Biochemist: The target is the glycerol operon regulatory protein from Paenibacillus larvae.

Target sequence: MTKVVDNMLKTLEKSLDLLEHFTEETPSWGVRELAKKMGLSHSIVYRILATYKKRGYLRQNPDTKKYELGLKFWGFGRLVQVG

Starting minibinder: SDREALEAFFDRIERRFKGFPRLLRQLNPLVDRIRPVHDKIMRARAQGGSEEELQAIFERNEESLLVIVAPMAALLAQLRAEKRARAARQ

A model of the two together, with the target as the first chain:
């Protein structure tokens, strides 16, 4: 298996799993606490969070620096409940 | 093989939707949007592309792939809610 393809598929699974952590019970996450929860490096988690923020799927509280689901996530065909 | 790995990845996700064909139909177009990026990497490899060239293709497409993954995560959240609702009626 090509190393890049393996890395791509692993990145996609991590990215999918990451968004599943944002729930009604735990609606916001900091980089450090999410990386610890997922057993991933801070740099990998930060890169995924930064991309989702840039694309509007997450937003970041400017005071706490924690991330939460953004309005674009709510626009997915009225996917009303996450979590 | 690389194609087998991709299909196994799709199978792992799709199997989670067993018994929920309406949600699976919504998932399928998203899965189809991942395949072209994989195919692009495979074509570059077949043409003798270096690991660096293949990595560059992935990096240029990573953001687009994450845009596809987000609605997949939303479908999984909806799946979980529907599974809970179905179990509560048992």

Structural biologist: Every structure and binding outcome here is predicted by computation rather than measured.

Biochemist: The first round makes A73→I in the binder's third helix, where alanine touches target L19. Is it predicted to engage the target more strongly?

Structural biologist: No, much less strongly. Isoleucine reaches target L16 as well as L19, but binder L65 loses target L12. A branched side chain probably crowds this spot, so the starting design remains the reference.

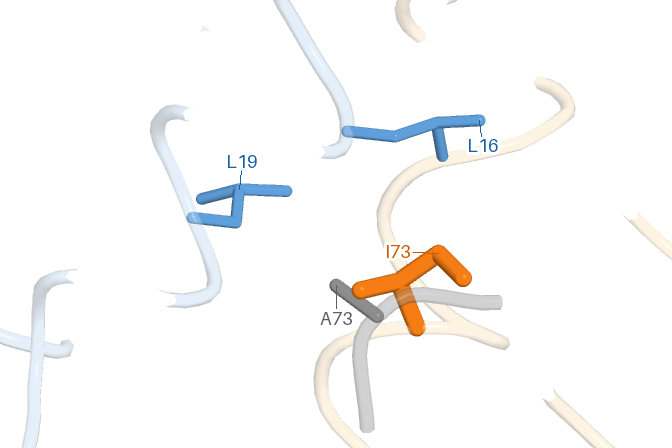
Binder A73→I beside target L16 and L19, with the old side chain gray, the new one orange and target residues blue. Throughout, dashed lines are the polar contacts of just the one model drawn; the text goes by what most predictions agree on, which may be fewer bonds.

Biochemist: Binder L66, on the same helix, rests against target T51 and Y52. Is L66→Y a stronger binder than the reference in the model?

Structural biologist: No, weaker. Tyrosine keeps both neighbors and hydrogen-bonds to target S15, while binder V67 slips off target R55. The ring may be too bulky for a site that suits leucine.

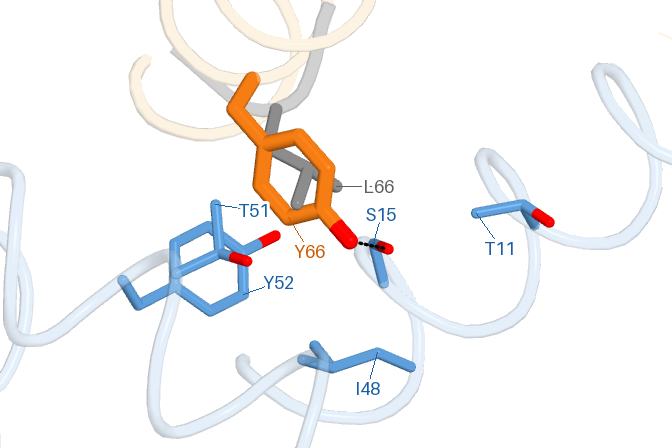
Binder L66→Y near target S15, T51 and Y52.

Biochemist: Binder A74 touches target F73. Would A74→M be expected to tighten or loosen the grip?

Structural biologist: Neither, likely. Methionine extends to target F76 too, but the added hydrophobic contact brings no evident gain. Alanine stays.

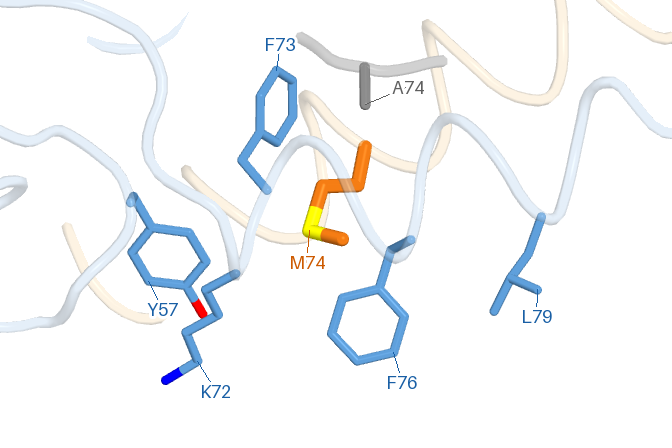
Binder A74→M near target F73 and F76.

Biochemist: And A74→L, at that same contact with target F73? Give me the predicted binding consequence.

Structural biologist: None. Leucine also spans target F73 and F76. The position seems to accept larger hydrophobic groups without rewarding them, so the reference stands.

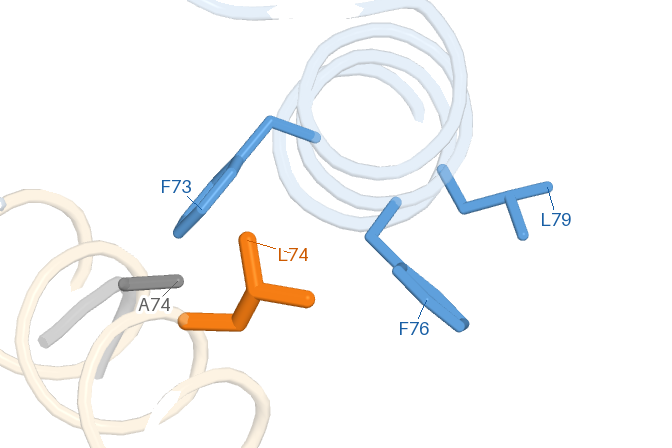
Binder A74→L near target F73 and F76.

Biochemist: Earlier in the third helix, binder Q55 only grazes target V4 and N7. Will Q55→M strengthen the modelled engagement?

Structural biologist: Yes, it strengthens it, and this becomes the reference. Methionine settles against target V4, binder I41 joins it there, and binder E63 gains a salt bridge to target R55. A flexible nonpolar chain plausibly covers valine better than an amide does.

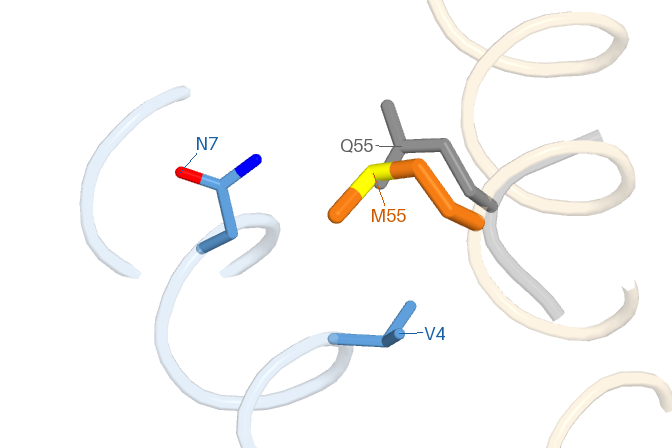
Binder Q55→M beside target V4 and N7.

Biochemist: In the binder's second helix, R45 hydrogen-bonds to target T2. Is R45→H predicted to bind more strongly than the reference?

Structural biologist: No, about equally, so arginine stays. Histidine touches T2 without that bond, and binder D2 also loses a hydrogen bond to T2. These polar links apparently contribute little.

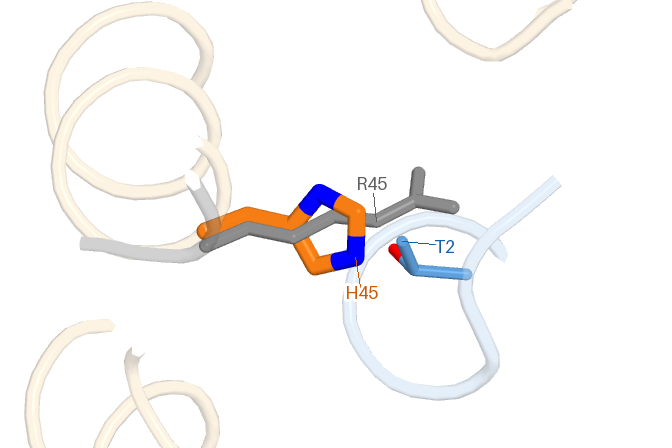
Binder R45→H beside target T2.

Biochemist: Binder H38, also in the second helix, lies against target V5 and M8. Would H38→F tighten or loosen the computed grip?

Structural biologist: Tighten it, and the new reference carries F38 along with M55. Phenylalanine rests on target V5, so extra contacts don't explain the gain. A nonpolar ring may simply suit this greasy patch better than histidine's polar one.

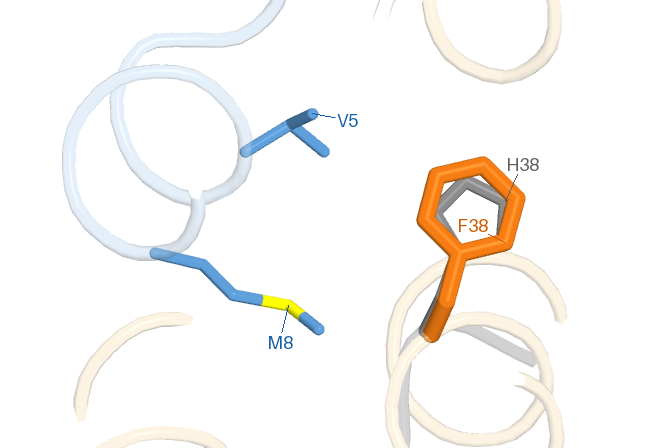
Binder H38→F beside target V5 and M8.

Biochemist: Back in the third helix, binder A70 touches target Y57. What is predicted for binding with A70→L?

Structural biologist: Decline. Leucine reaches target L19, Y52, Y57 and F73, but binder L66 loses target S15 and I48, and binder A73 loses target F73. The extra bulk probably displaces its neighbors, so we keep alanine.

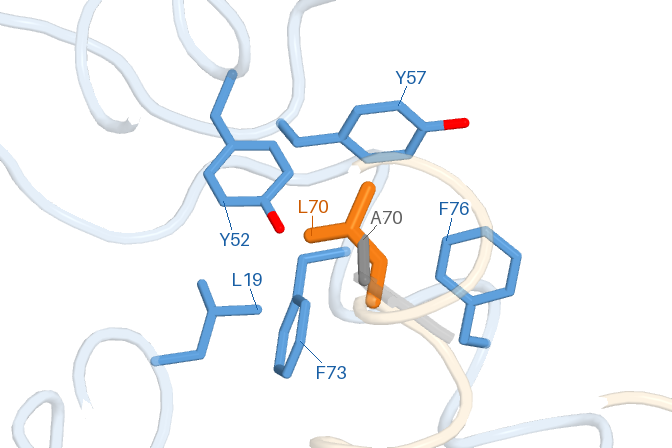
Binder A70→L among target L19, Y52, Y57 and F73.

Biochemist: In the binder's first helix, F9 sits against target L9, L12 and E13. Should we expect stronger engagement from F9→N?

Structural biologist: No, far weaker. Asparagine retains only target L9. A small polar side chain presumably cannot replace the ring's cover over the target's leucines.

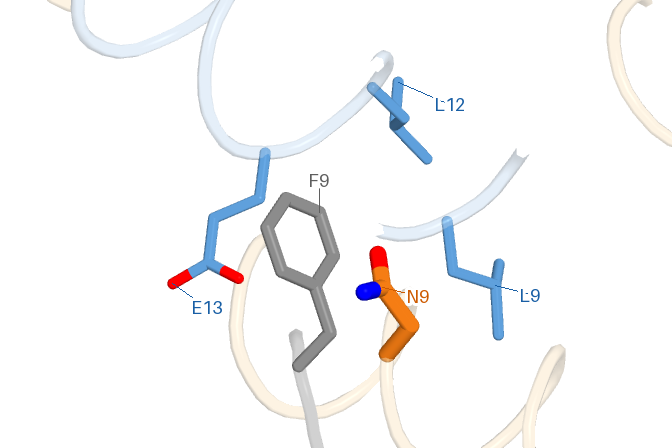
Binder F9→N near target L9, L12 and E13.

Biochemist: Binder A73 contacts target L19 and F73 in the current reference. Is A73→E a stronger binder by prediction?

Structural biologist: No, much weaker. Glutamate pushes among target L16, L18 and L19, hydrogen-bonding to the backbone of L18 and L19 and to target Y52. Binder R16 loses its salt bridge to target E20. Taken with isoleucine, this suggests too little room, and burying a charge probably adds to the cost.

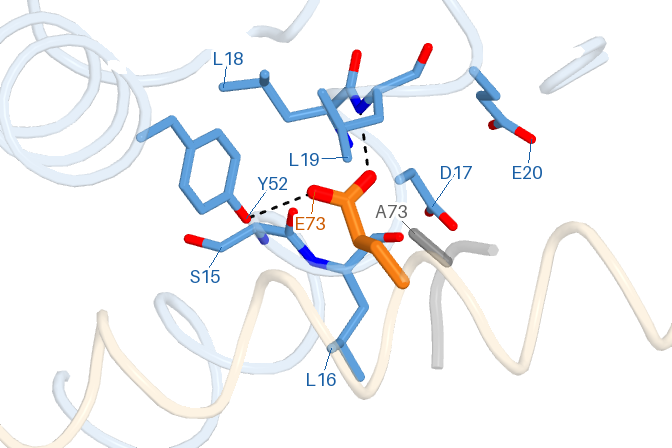
Binder A73→E near target L16, L18, L19 and Y52.

Biochemist: Binder M55 rests on target V4. Would M55→L tighten or loosen the predicted hold?

Structural biologist: Loosen it a great deal. Leucine hardly reaches V4, as with the original glutamine. Hydrophobicity alone seems insufficient, and methionine's longer, unbranched chain may be what makes the contact. It stays.

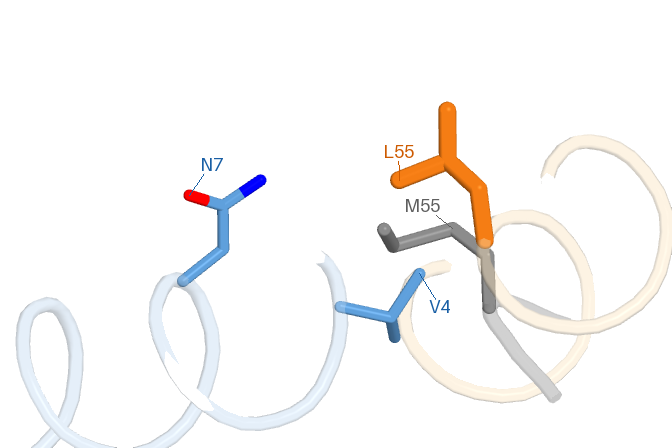
Binder M55→L beside target V4 and N7.

Biochemist: Binder R12, in the first helix, forms a salt bridge with target E13. A verdict on the expected effect of R12→Q on binding?

Structural biologist: Decline. Glutamine makes no lasting contact with the target, and binder R80 also loses its bridge to target E20. Removing the positive charge opposite E13 is the likely cause.

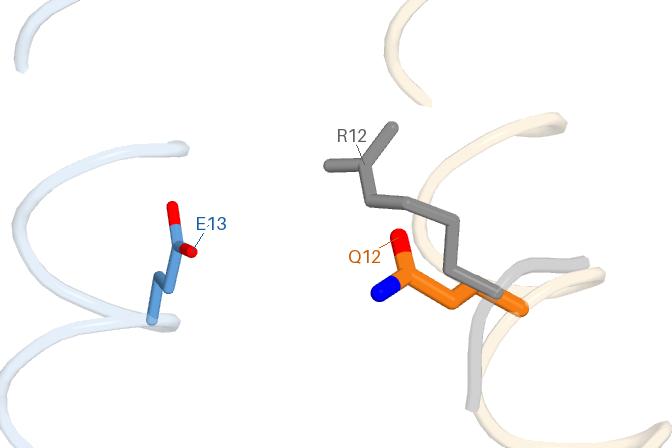
Binder R12→Q near target E13.

Biochemist: Will R12→F, replacing that same partner of target E13, let the binder engage more strongly in the model?

Structural biologist: No, less strongly. Phenylalanine finds no stable partner either. Neither a neutral amide nor a ring stands in for arginine, which points again to the charge pair. R12 stays.

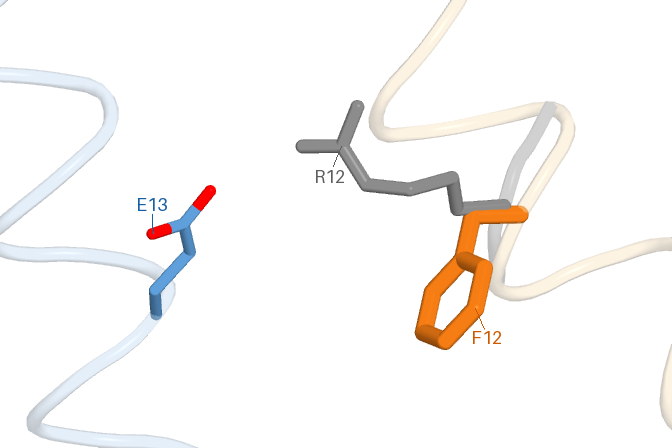
Binder R12→F near target E13.

Biochemist: Binder F38 leans on target V5. Is F38→I computed to be a stronger binder than the reference?

Structural biologist: No, weaker, so phenylalanine stays. Isoleucine touches target M8 instead of V5. Since histidine also trails phenylalanine, the site seems to favor a side chain that is both broad and nonpolar.

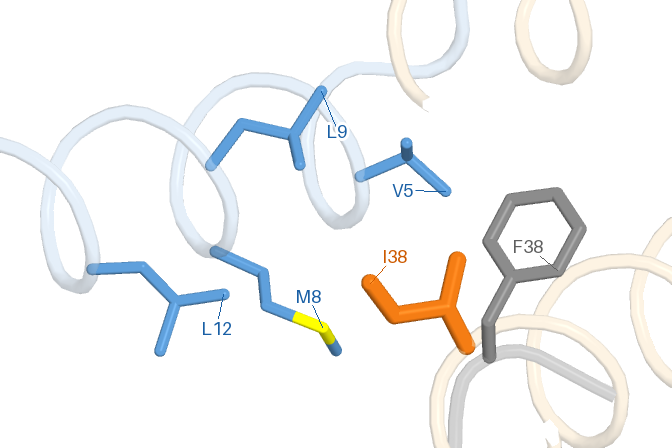
Binder F38→I near target V5 and M8.

Biochemist: Binder P71, within the third helix, touches target F76. Would P71→Q be predicted to tighten or loosen the grip?

Structural biologist: Tighten it, and Q71 joins the reference. Glutamine keeps F76 and hydrogen-bonds to target Y57. Binder L30 now meets target F76 too, although binder L66 gives up target S15 and I48. The new bond may help, as may removing a proline that interrupts the helix's backbone hydrogen bonding, but this substitution cannot separate the two.

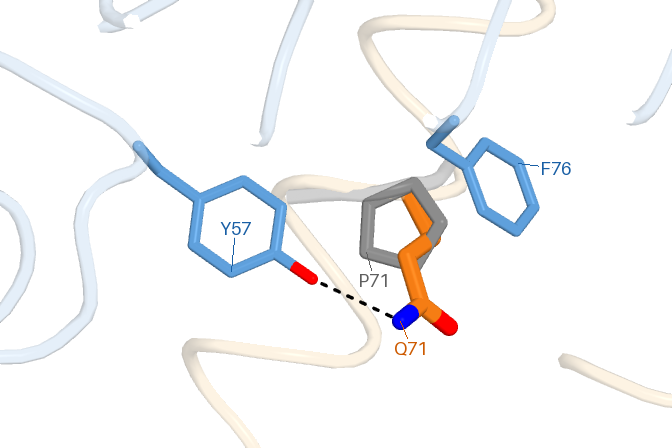
Binder P71→Q beside target Y57 and F76.

Biochemist: Binder D2, early in the first helix, touches target M1, T2 and V5, and hydrogen-bonds to T2, including its backbone. What is the modelled binding consequence of D2→N?

Structural biologist: None. Asparagine preserves those contacts and hydrogen bonds, so the negative charge appears dispensable. The reference keeps aspartate.

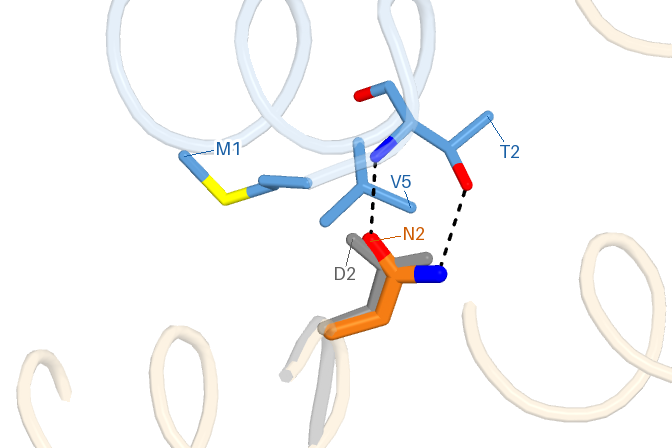
Binder D2→N beside target M1, T2 and V5.

Biochemist: Which design comes out best overall?

Structural biologist: The one carrying Q55→M, H38→F and P71→Q. It is predicted to bind far better than the starting design, with a confidently modelled interface.

Final sequence: SDREALEAFFDRIERRFKGFPRLLRQLNPLVDRIRPVFDKIMRARAQGGSEEELMAIFERNEESLLVIVAQMAALLAQLRAEKRARAARQ

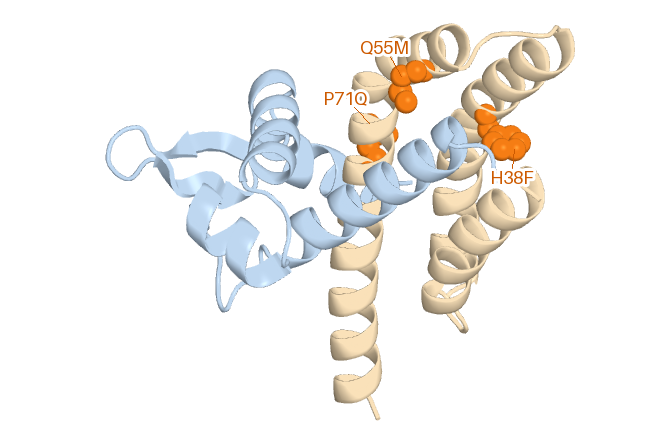
The final complex, with the target pale blue, the binder pale orange and the side chains that differ from the start as orange spheres.

Biochemist: So what does this target want from a binder?

Structural biologist: The predictions favor well-fitted nonpolar cover along the target's first helix. That means phenylalanine at binder 9 over target L9 and L12, phenylalanine at 38 over target V5 and M8, and methionine at 55 against target V4. Binder F58, L65 and V69 extend this surface, though no round tests them.

They also favor leucine at binder 66 against target T51 and Y52, arginine at 12 opposite target E13, and glutamine at 71 beside target Y57 and F76. Binder positions 2, 45 and 74 tolerate the substitutions tried.

Avoid enlarging the binder's alanines at 70 and 73, putting tyrosine at 66, removing the charge at 12, or making 9 small and polar. Nonpolar residues are not interchangeable either, as leucine at 55 and isoleucine at 38 show. In these models, fit appears to matter more than how many target residues a side chain reaches.